Scientist: What surface does the binder cover, and what are the starting sequences? I have a four-helix bundle protein, possibly one domain of it, and a nanobody.

Target: MQNEKEKFKKDFIKRLISFSLRTLDFCKIDTKDRRLWVVINQLIRSATSIGANVVEAKSSSSRRDYIKFFEIALKSANETKYWLILIKELVSDKNKAEELLAEVDEISKIIGSSVLTLKGKK

Starting nanobody: EVQLVESGGGLVQPGGSLTLSCAASGFTLGLNVMAWYRQAPGKKRELVAAIFDNGATLYMDSVKGRFTISRDNAKNSVYLQMNSLRAEDTAVYYCARGRGVMSDDYSWGQGTLVTVSS

Predicted starting complex, target first:
Amino acid sequence: MQNEKEKFKKDFIKRLISFSLRTLDFCKIDTKDRRLWVVINQLIRSATSIGANVVEAKSSSSRRDYIKFFEIALKSANETKYWLILIKELVSDKNKAEELLAEVDEISKIIGSSVLTLKGKK
Amino acid sequence: EVQLVESGGGLVQPGGSLTLSCAASGFTLGLNVMAWYRQAPGKKRELVAAIFDNGATLYMDSVKGRFTISRDNAKNSVYLQMNSLRAEDTAVYYCARGRGVMSDDYSWGQGTLVTVSS
């Protein structure tokens, strides 16, 4: 029973790491466009912050801190959506940007659902 | 009391399909995350799929694209559509209810056996 719960948590964290790595790979865009460089840097920061804050929540000793880190992760996920929308308009590989958008949208829904459940005390 | 009752298991040939059902009682699906786990003989129980109140899903890699989890809040039920079944999918499948992706508060059903064999 404890192992099943740990595997679920580990599988979600693995999904966040995978998303971060896929985003970093996508950001290997060779460009001299300073506008695109700015968006890429912001995307990298926000995308990798999602997993980092979920890991912080996992280590929390209180419900309040757990919710706080999950809310920061949710904010980072929503920010990542915005940067991906912008970069999709600036790059030729729109399919990869759309795949990352779909994934971070799912990630944000999972995080948001967990926050709502904890705040509802259910 | 919280109860989860699985049904729909059985014997199926490789490449076949099966639909599992989970009827919940003692609570409404509501904001709960609902999941399917499985346990093959001699192996640890593992997450197969989960579905959240807002429709978001999570699947283990080996079933992605072959299995589809769904929920019907009006019938207070959760389903697992299993397509392109393989021998490695043979296991007892358990319905589970949790309170979030990182929650320790889970309730379990009794399980339904799926056997994939020629």

Colleague: It covers a mostly helical surface of mixed hydrophobic and charged residues. All structures and binding outcomes here are predictions, with no measurements behind them. Numbering is sequential along each chain, not an antibody scheme.

Scientist: What does the replacement M102L do in the binder's CDR3?

Colleague: It is predicted to diminish binding. Neither this design nor the starting one docks convincingly, so contacts cannot explain why. Met102 stays.

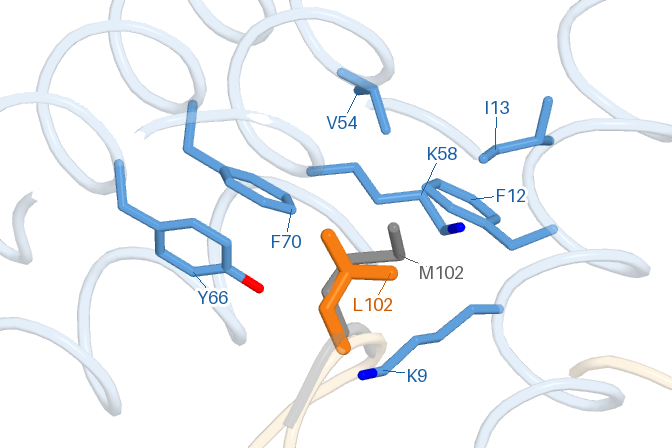
M102L with target Phe12, Ile13 and Phe70 among its neighbours; the old side chain is gray, the new orange and the target blue. Here and below, any dashes link polar atoms that lie close in one sampled model; the text counts only contacts that most of the models share.

Scientist: And Y106W, in the same loop?

Colleague: That boosts predicted binding and becomes the running best. The nanobody now takes a definite position, with its Trp106 against target Lys5 and Phe8. The larger ring plausibly covers more of the lysine's carbon chain and the phenyl ring.

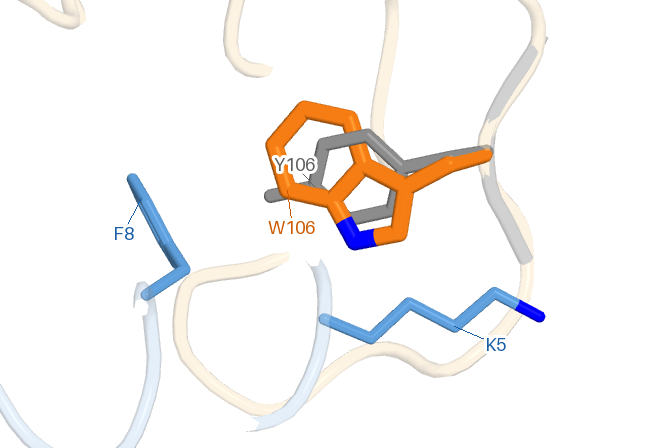
Y106W with target Lys5 and Phe8.

Scientist: What about adding S103W?

Colleague: Predicted binding diminishes sharply. Binder Ser103 only grazes target Lys5 and Lys9, and with tryptophan no reliable placement remains. The loop may not accommodate that bulk.

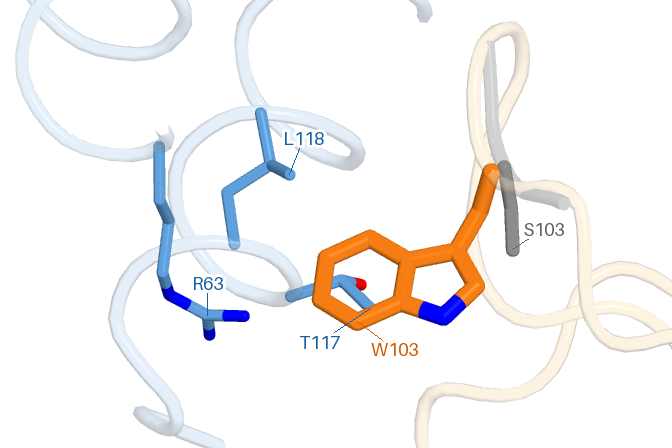
S103W with target Arg63, Thr117 and Leu118.

Scientist: How does G98H/W106Y fare?

Colleague: The pair is predicted to diminish binding. Binder Gly98 has no lasting contact to lose, but Trp106 gives up target Lys5 and Phe8, and the docking becomes uncertain. That fits tryptophan's earlier advantage, though His98 may contribute.

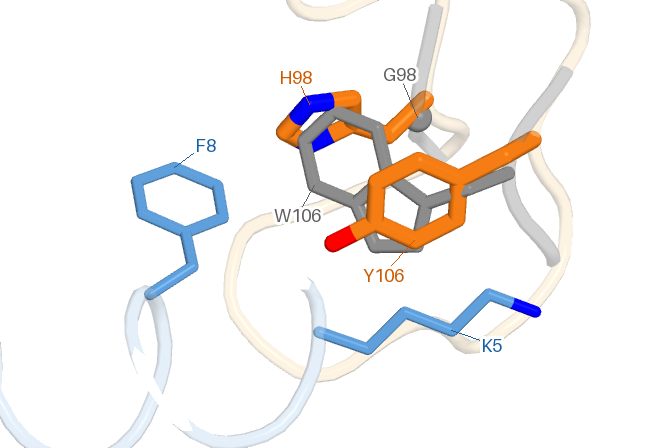
G98H/W106Y with target Lys5 and Phe8.

Scientist: What happens with G100H?

Colleague: It is predicted to boost binding and joins Y106W in the running best. Binder Gly100 just brushes target Phe8, Ser114 and Thr117, whereas histidine rests against Tyr66, Ser114 and Leu118, probably filling space glycine leaves empty. Binder Met102 also trades target Tyr66 for Ile13.

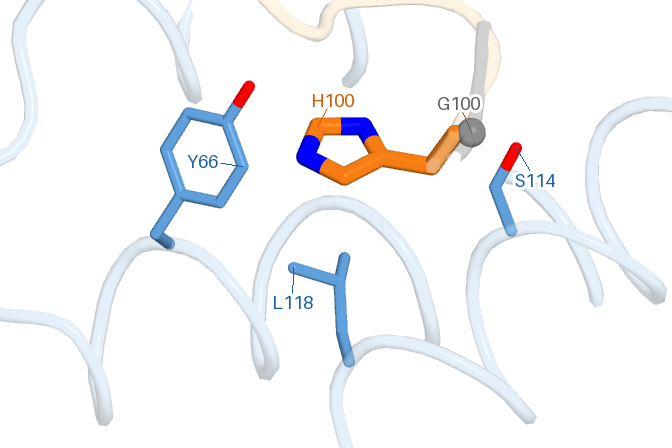
G100H with target Tyr66, Ser114 and Leu118.

Scientist: And A56V/S103L, spanning CDR2 and CDR3?

Colleague: Together they greatly diminish modelled binding. Beforehand, binder Ala56 lies against target Lys109 and Ile110, while Ser103 skims target Lys9. Afterwards there is no dependable docking. Either larger side chain could be responsible.

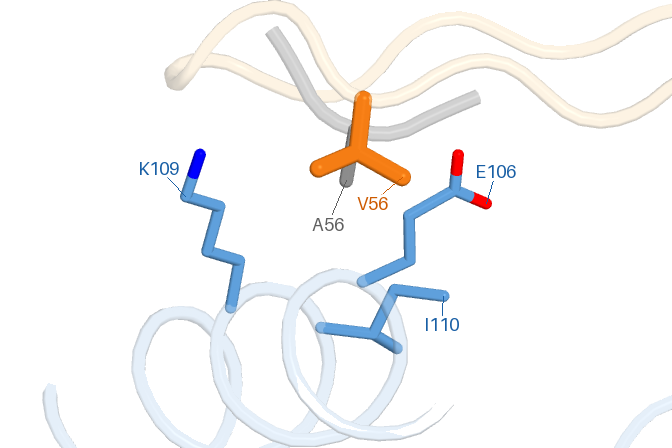
A56V with target Glu106, Lys109 and Ile110.

Scientist: What comes of N54Q/H100S?

Colleague: Binding is predicted to diminish. Binder Gln54 still touches target Lys109 but lacks asparagine's hydrogen bond to its backbone. Binder Ser100 meets target Ser114 and Thr117, giving up Tyr66 and Leu118, and binder Val101 loses its backbone hydrogen bond to Ser114. The two replacements' effects cannot be separated.

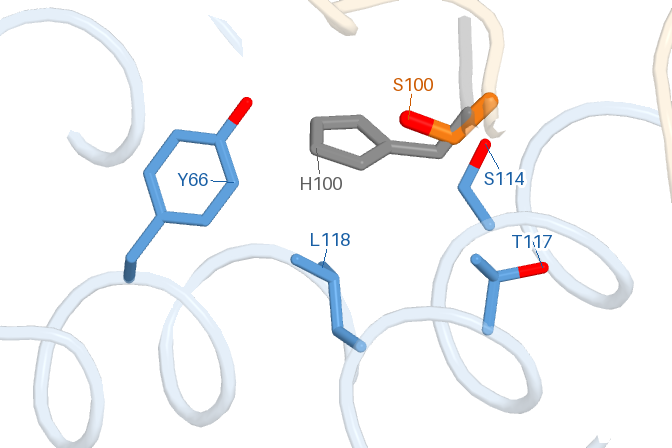
H100S with target Tyr66, Ser114, Thr117 and Leu118.

Scientist: How about D104L in CDR3?

Colleague: It diminishes predicted binding. Binder Asp104 forms a salt bridge with target Lys9. Leucine leans on target Lys5 and Lys9 instead, which apparently cannot make up for the charge pairing. Binder His100 also loses target Tyr66.

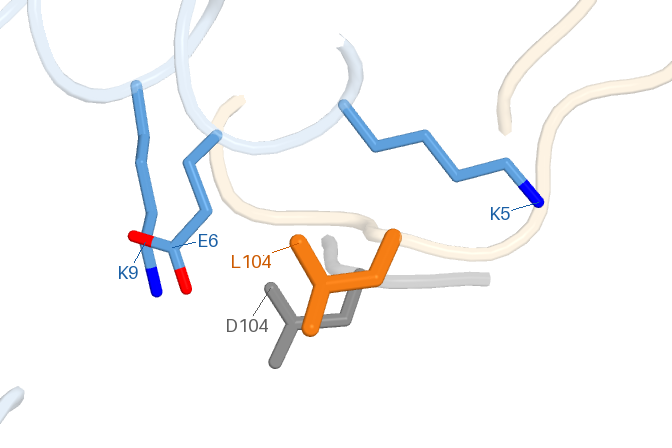
D104L with target Lys5, Glu6 and Lys9.

Scientist: And V101I?

Colleague: This too is expected to diminish binding. Isoleucine keeps valine's contacts with target Phe8, Phe12, Phe70 and Ile110, and its backbone hydrogen bond to Ser114. However, binder His100 loses target Tyr66 and binder Met102 loses target Ile13, so the extra carbon may displace its neighbours.

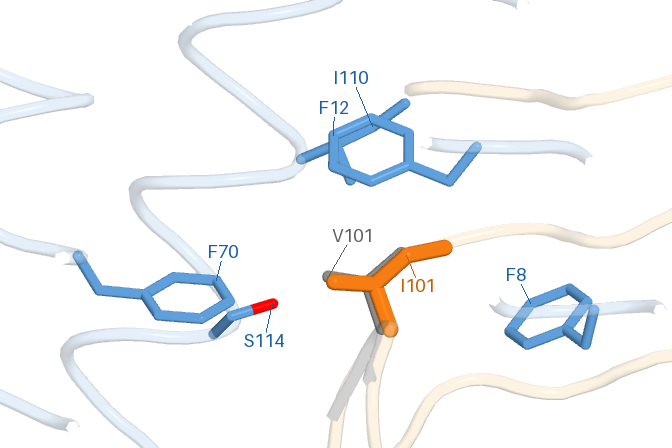
V101I with target Phe8, Phe12, Phe70, Ile110 and Ser114.

Scientist: What does N54P/G98V do?

Colleague: It gives a large predicted boost to binding, and both replacements enter the running best. In the binder, Pro54 stays against target Lys109 without asparagine's hydrogen bond, and Val98, like glycine, makes no persistent contact. Elsewhere, binder Tyr37 gains target Glu4 and binder Met102 gains target Phe12, while other contacts disappear. This does not clearly explain the gain. Proline and valine both restrict the backbone and might steady their loops, but neither can be credited alone.

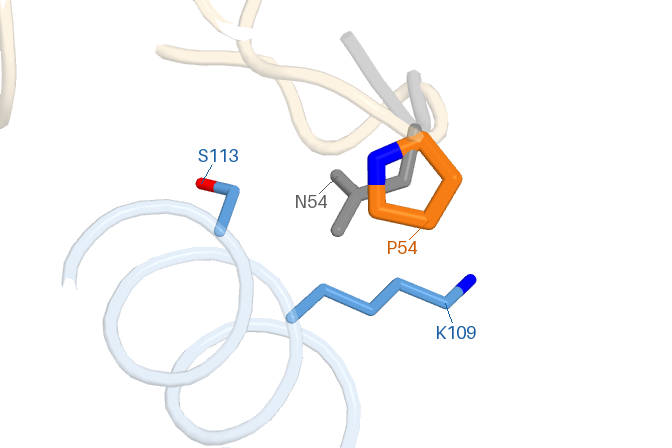
N54P with target Lys109 and Ser113.

Scientist: From there, what about S103G?

Colleague: Computed binding diminishes steeply. Binder Ser103 grazes target Lys9, glycine grazes Lys9 and Tyr66, and contacts even appear elsewhere, so they do not explain the drop. Since tryptophan also fares badly, serine may support the loop's shape.

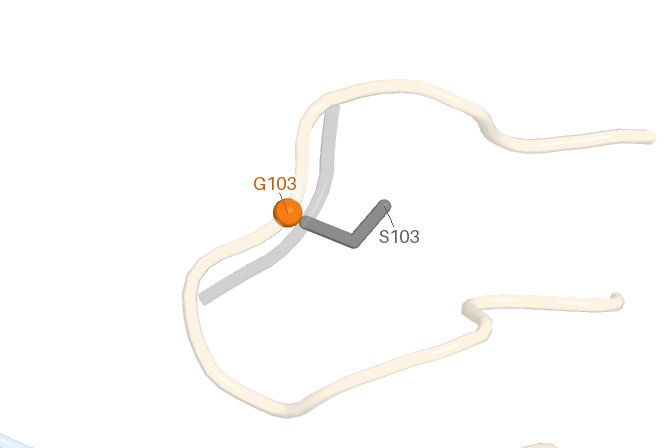
S103G, with no target residue close enough to draw.

Scientist: And T57R in CDR2?

Colleague: Predicted binding is essentially unchanged. Both side chains only skim target Glu106, and arginine forms no salt bridge with it. The running best keeps Thr57.

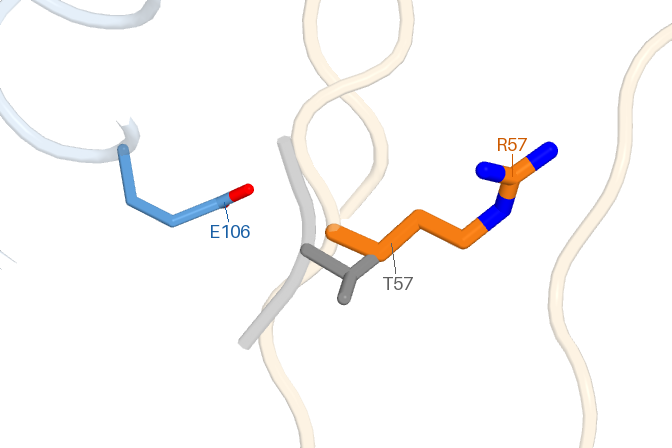
T57R with target Glu106.

Scientist: How does V101A compare?

Colleague: It is predicted to diminish binding severely. Binder Ala101 retains target Phe12 and the backbone hydrogen bond to Ser114, but no longer reaches Ile110. Taken with isoleucine's result, this suggests a hydrophobic space sized for valine.

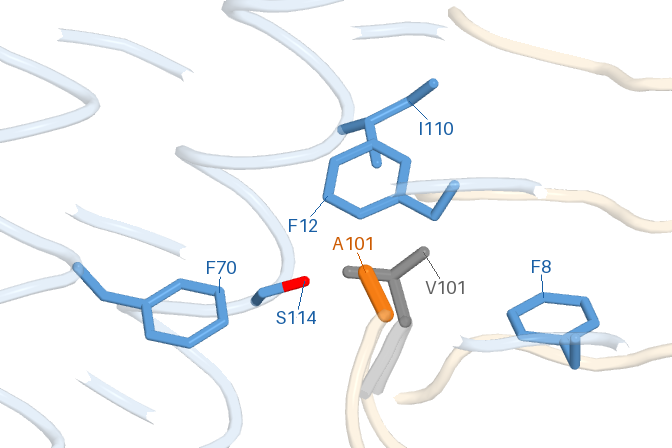
V101A with target Phe8, Phe12, Phe70, Ile110 and Ser114.

Scientist: What about F52S in CDR2?

Colleague: That greatly diminishes expected binding. Binder Phe52 presses against target Phe8 and Ile110, whereas serine scarcely reaches Ile110 and Ser113. Binder Met102 also loses target Phe12. A small polar group probably covers this hydrophobic patch poorly, despite new contacts elsewhere.

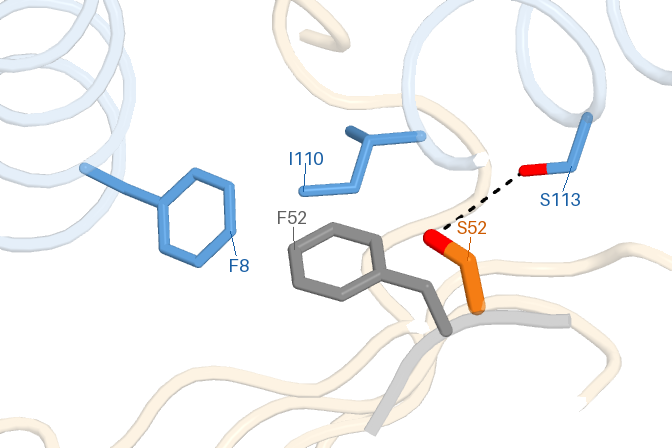
F52S with target Phe8, Ile110 and Ser113.

Scientist: And the charge reversal R99D in CDR3?

Colleague: Modelled binding holds about level. Binder Arg99 just brushes target Thr117, while aspartate forms a salt bridge with target Lys121. Losses elsewhere, including binder Leu31 against target Leu116, may offset that gain. Arg99 stays.

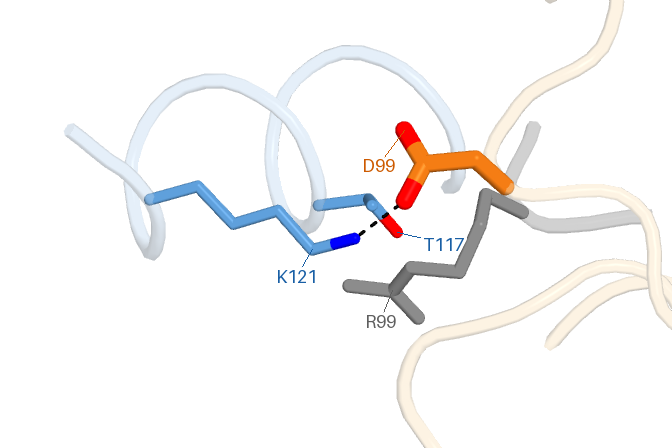
R99D with target Thr117 and Lys121.

Scientist: What does D104R do?

Colleague: It is predicted to diminish binding drastically. Binder Asp104 has a salt bridge to target Lys9 and a backbone hydrogen bond to Lys5, despite sitting near the target's negative Glu6. With arginine the nanobody has no settled position, plausibly because the lysines repel it.

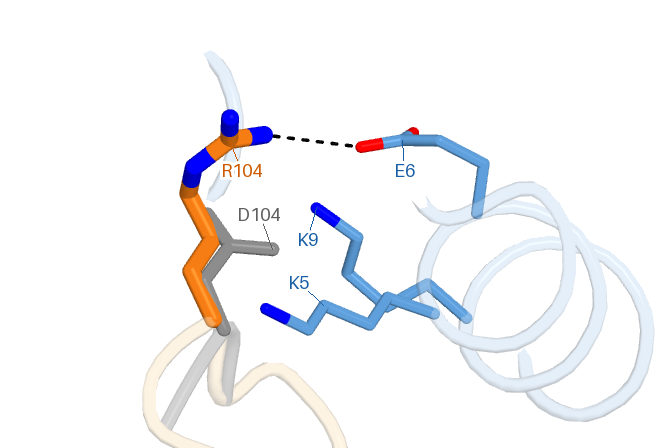
D104R with target Lys5, Glu6 and Lys9.

Scientist: And H100W?

Colleague: Predicted binding stays about the same. Tryptophan keeps target Tyr66, Ser114 and Leu118 and adds a hydrogen bond to Tyr66, but drops Thr117. Either ring seems to suit this spot, and the binder keeps His100.

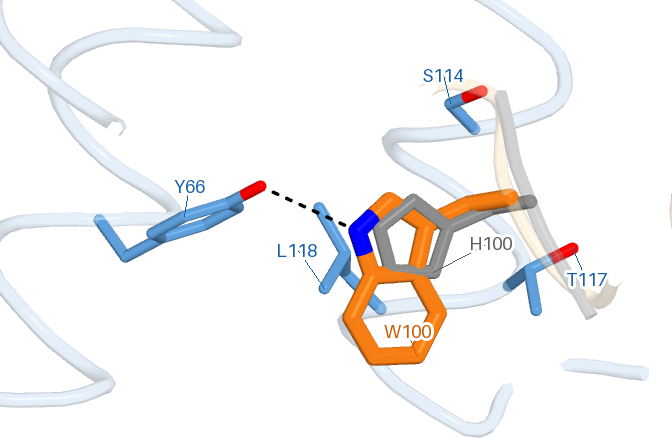
H100W with target Tyr66, Ser114, Thr117 and Leu118.

Scientist: Which design is best overall?

Colleague: The one carrying N54P/G98V/G100H/Y106W, with a confidently modelled interface and a large predicted boost to binding over the start.

Its sequence is: EVQLVESGGGLVQPGGSLTLSCAASGFTLGLNVMAWYRQAPGKKRELVAAIFDPGATLYMDSVKGRFTISRDNAKNSVYLQMNSLRAEDTAVYYCARVRHVMSDDWSWGQGTLVTVSS

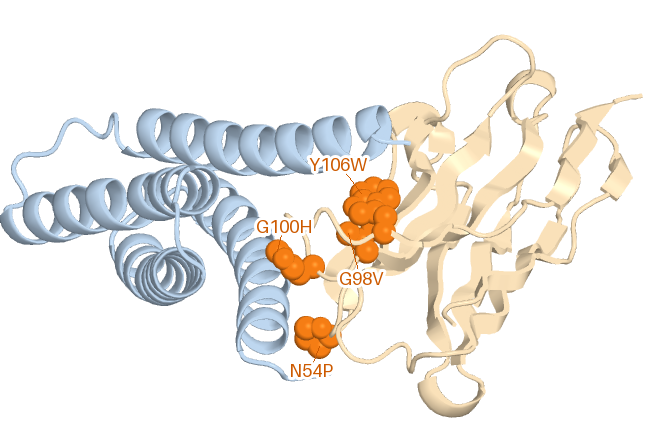
The whole complex, with the target pale blue, the binder pale orange and the N54P/G98V/G100H/Y106W side chains as orange spheres.

Scientist: So what does this target want from a binder?

Colleague: The predictions favor well-fitted hydrophobic cover of target Phe8, Phe12 and Ile110. On the binder, that means aromatic Phe52 and Trp106, compact Val101, and flexible Met102, which also reaches target Ile13, Val54 and Phe70. They also favor a ring at binder position 100, facing target Tyr66 and Leu118, and aspartate at 104, facing target Lys9.

The binder's framework extends the interface, with Tyr37, Arg45 and Trp108 against target Glu4 and Leu47 against target Phe8, while its CDR1 Leu31 meets target Leu116, Lys121 and Lys122. No replacement probes those positions.

Binder Ser103 and the Pro54/Val98 pair are favored despite little direct contact. The predictions argue against trading Phe52 for a small polar residue, resizing Val101 or Ser103, and making position 104 hydrophobic or positive.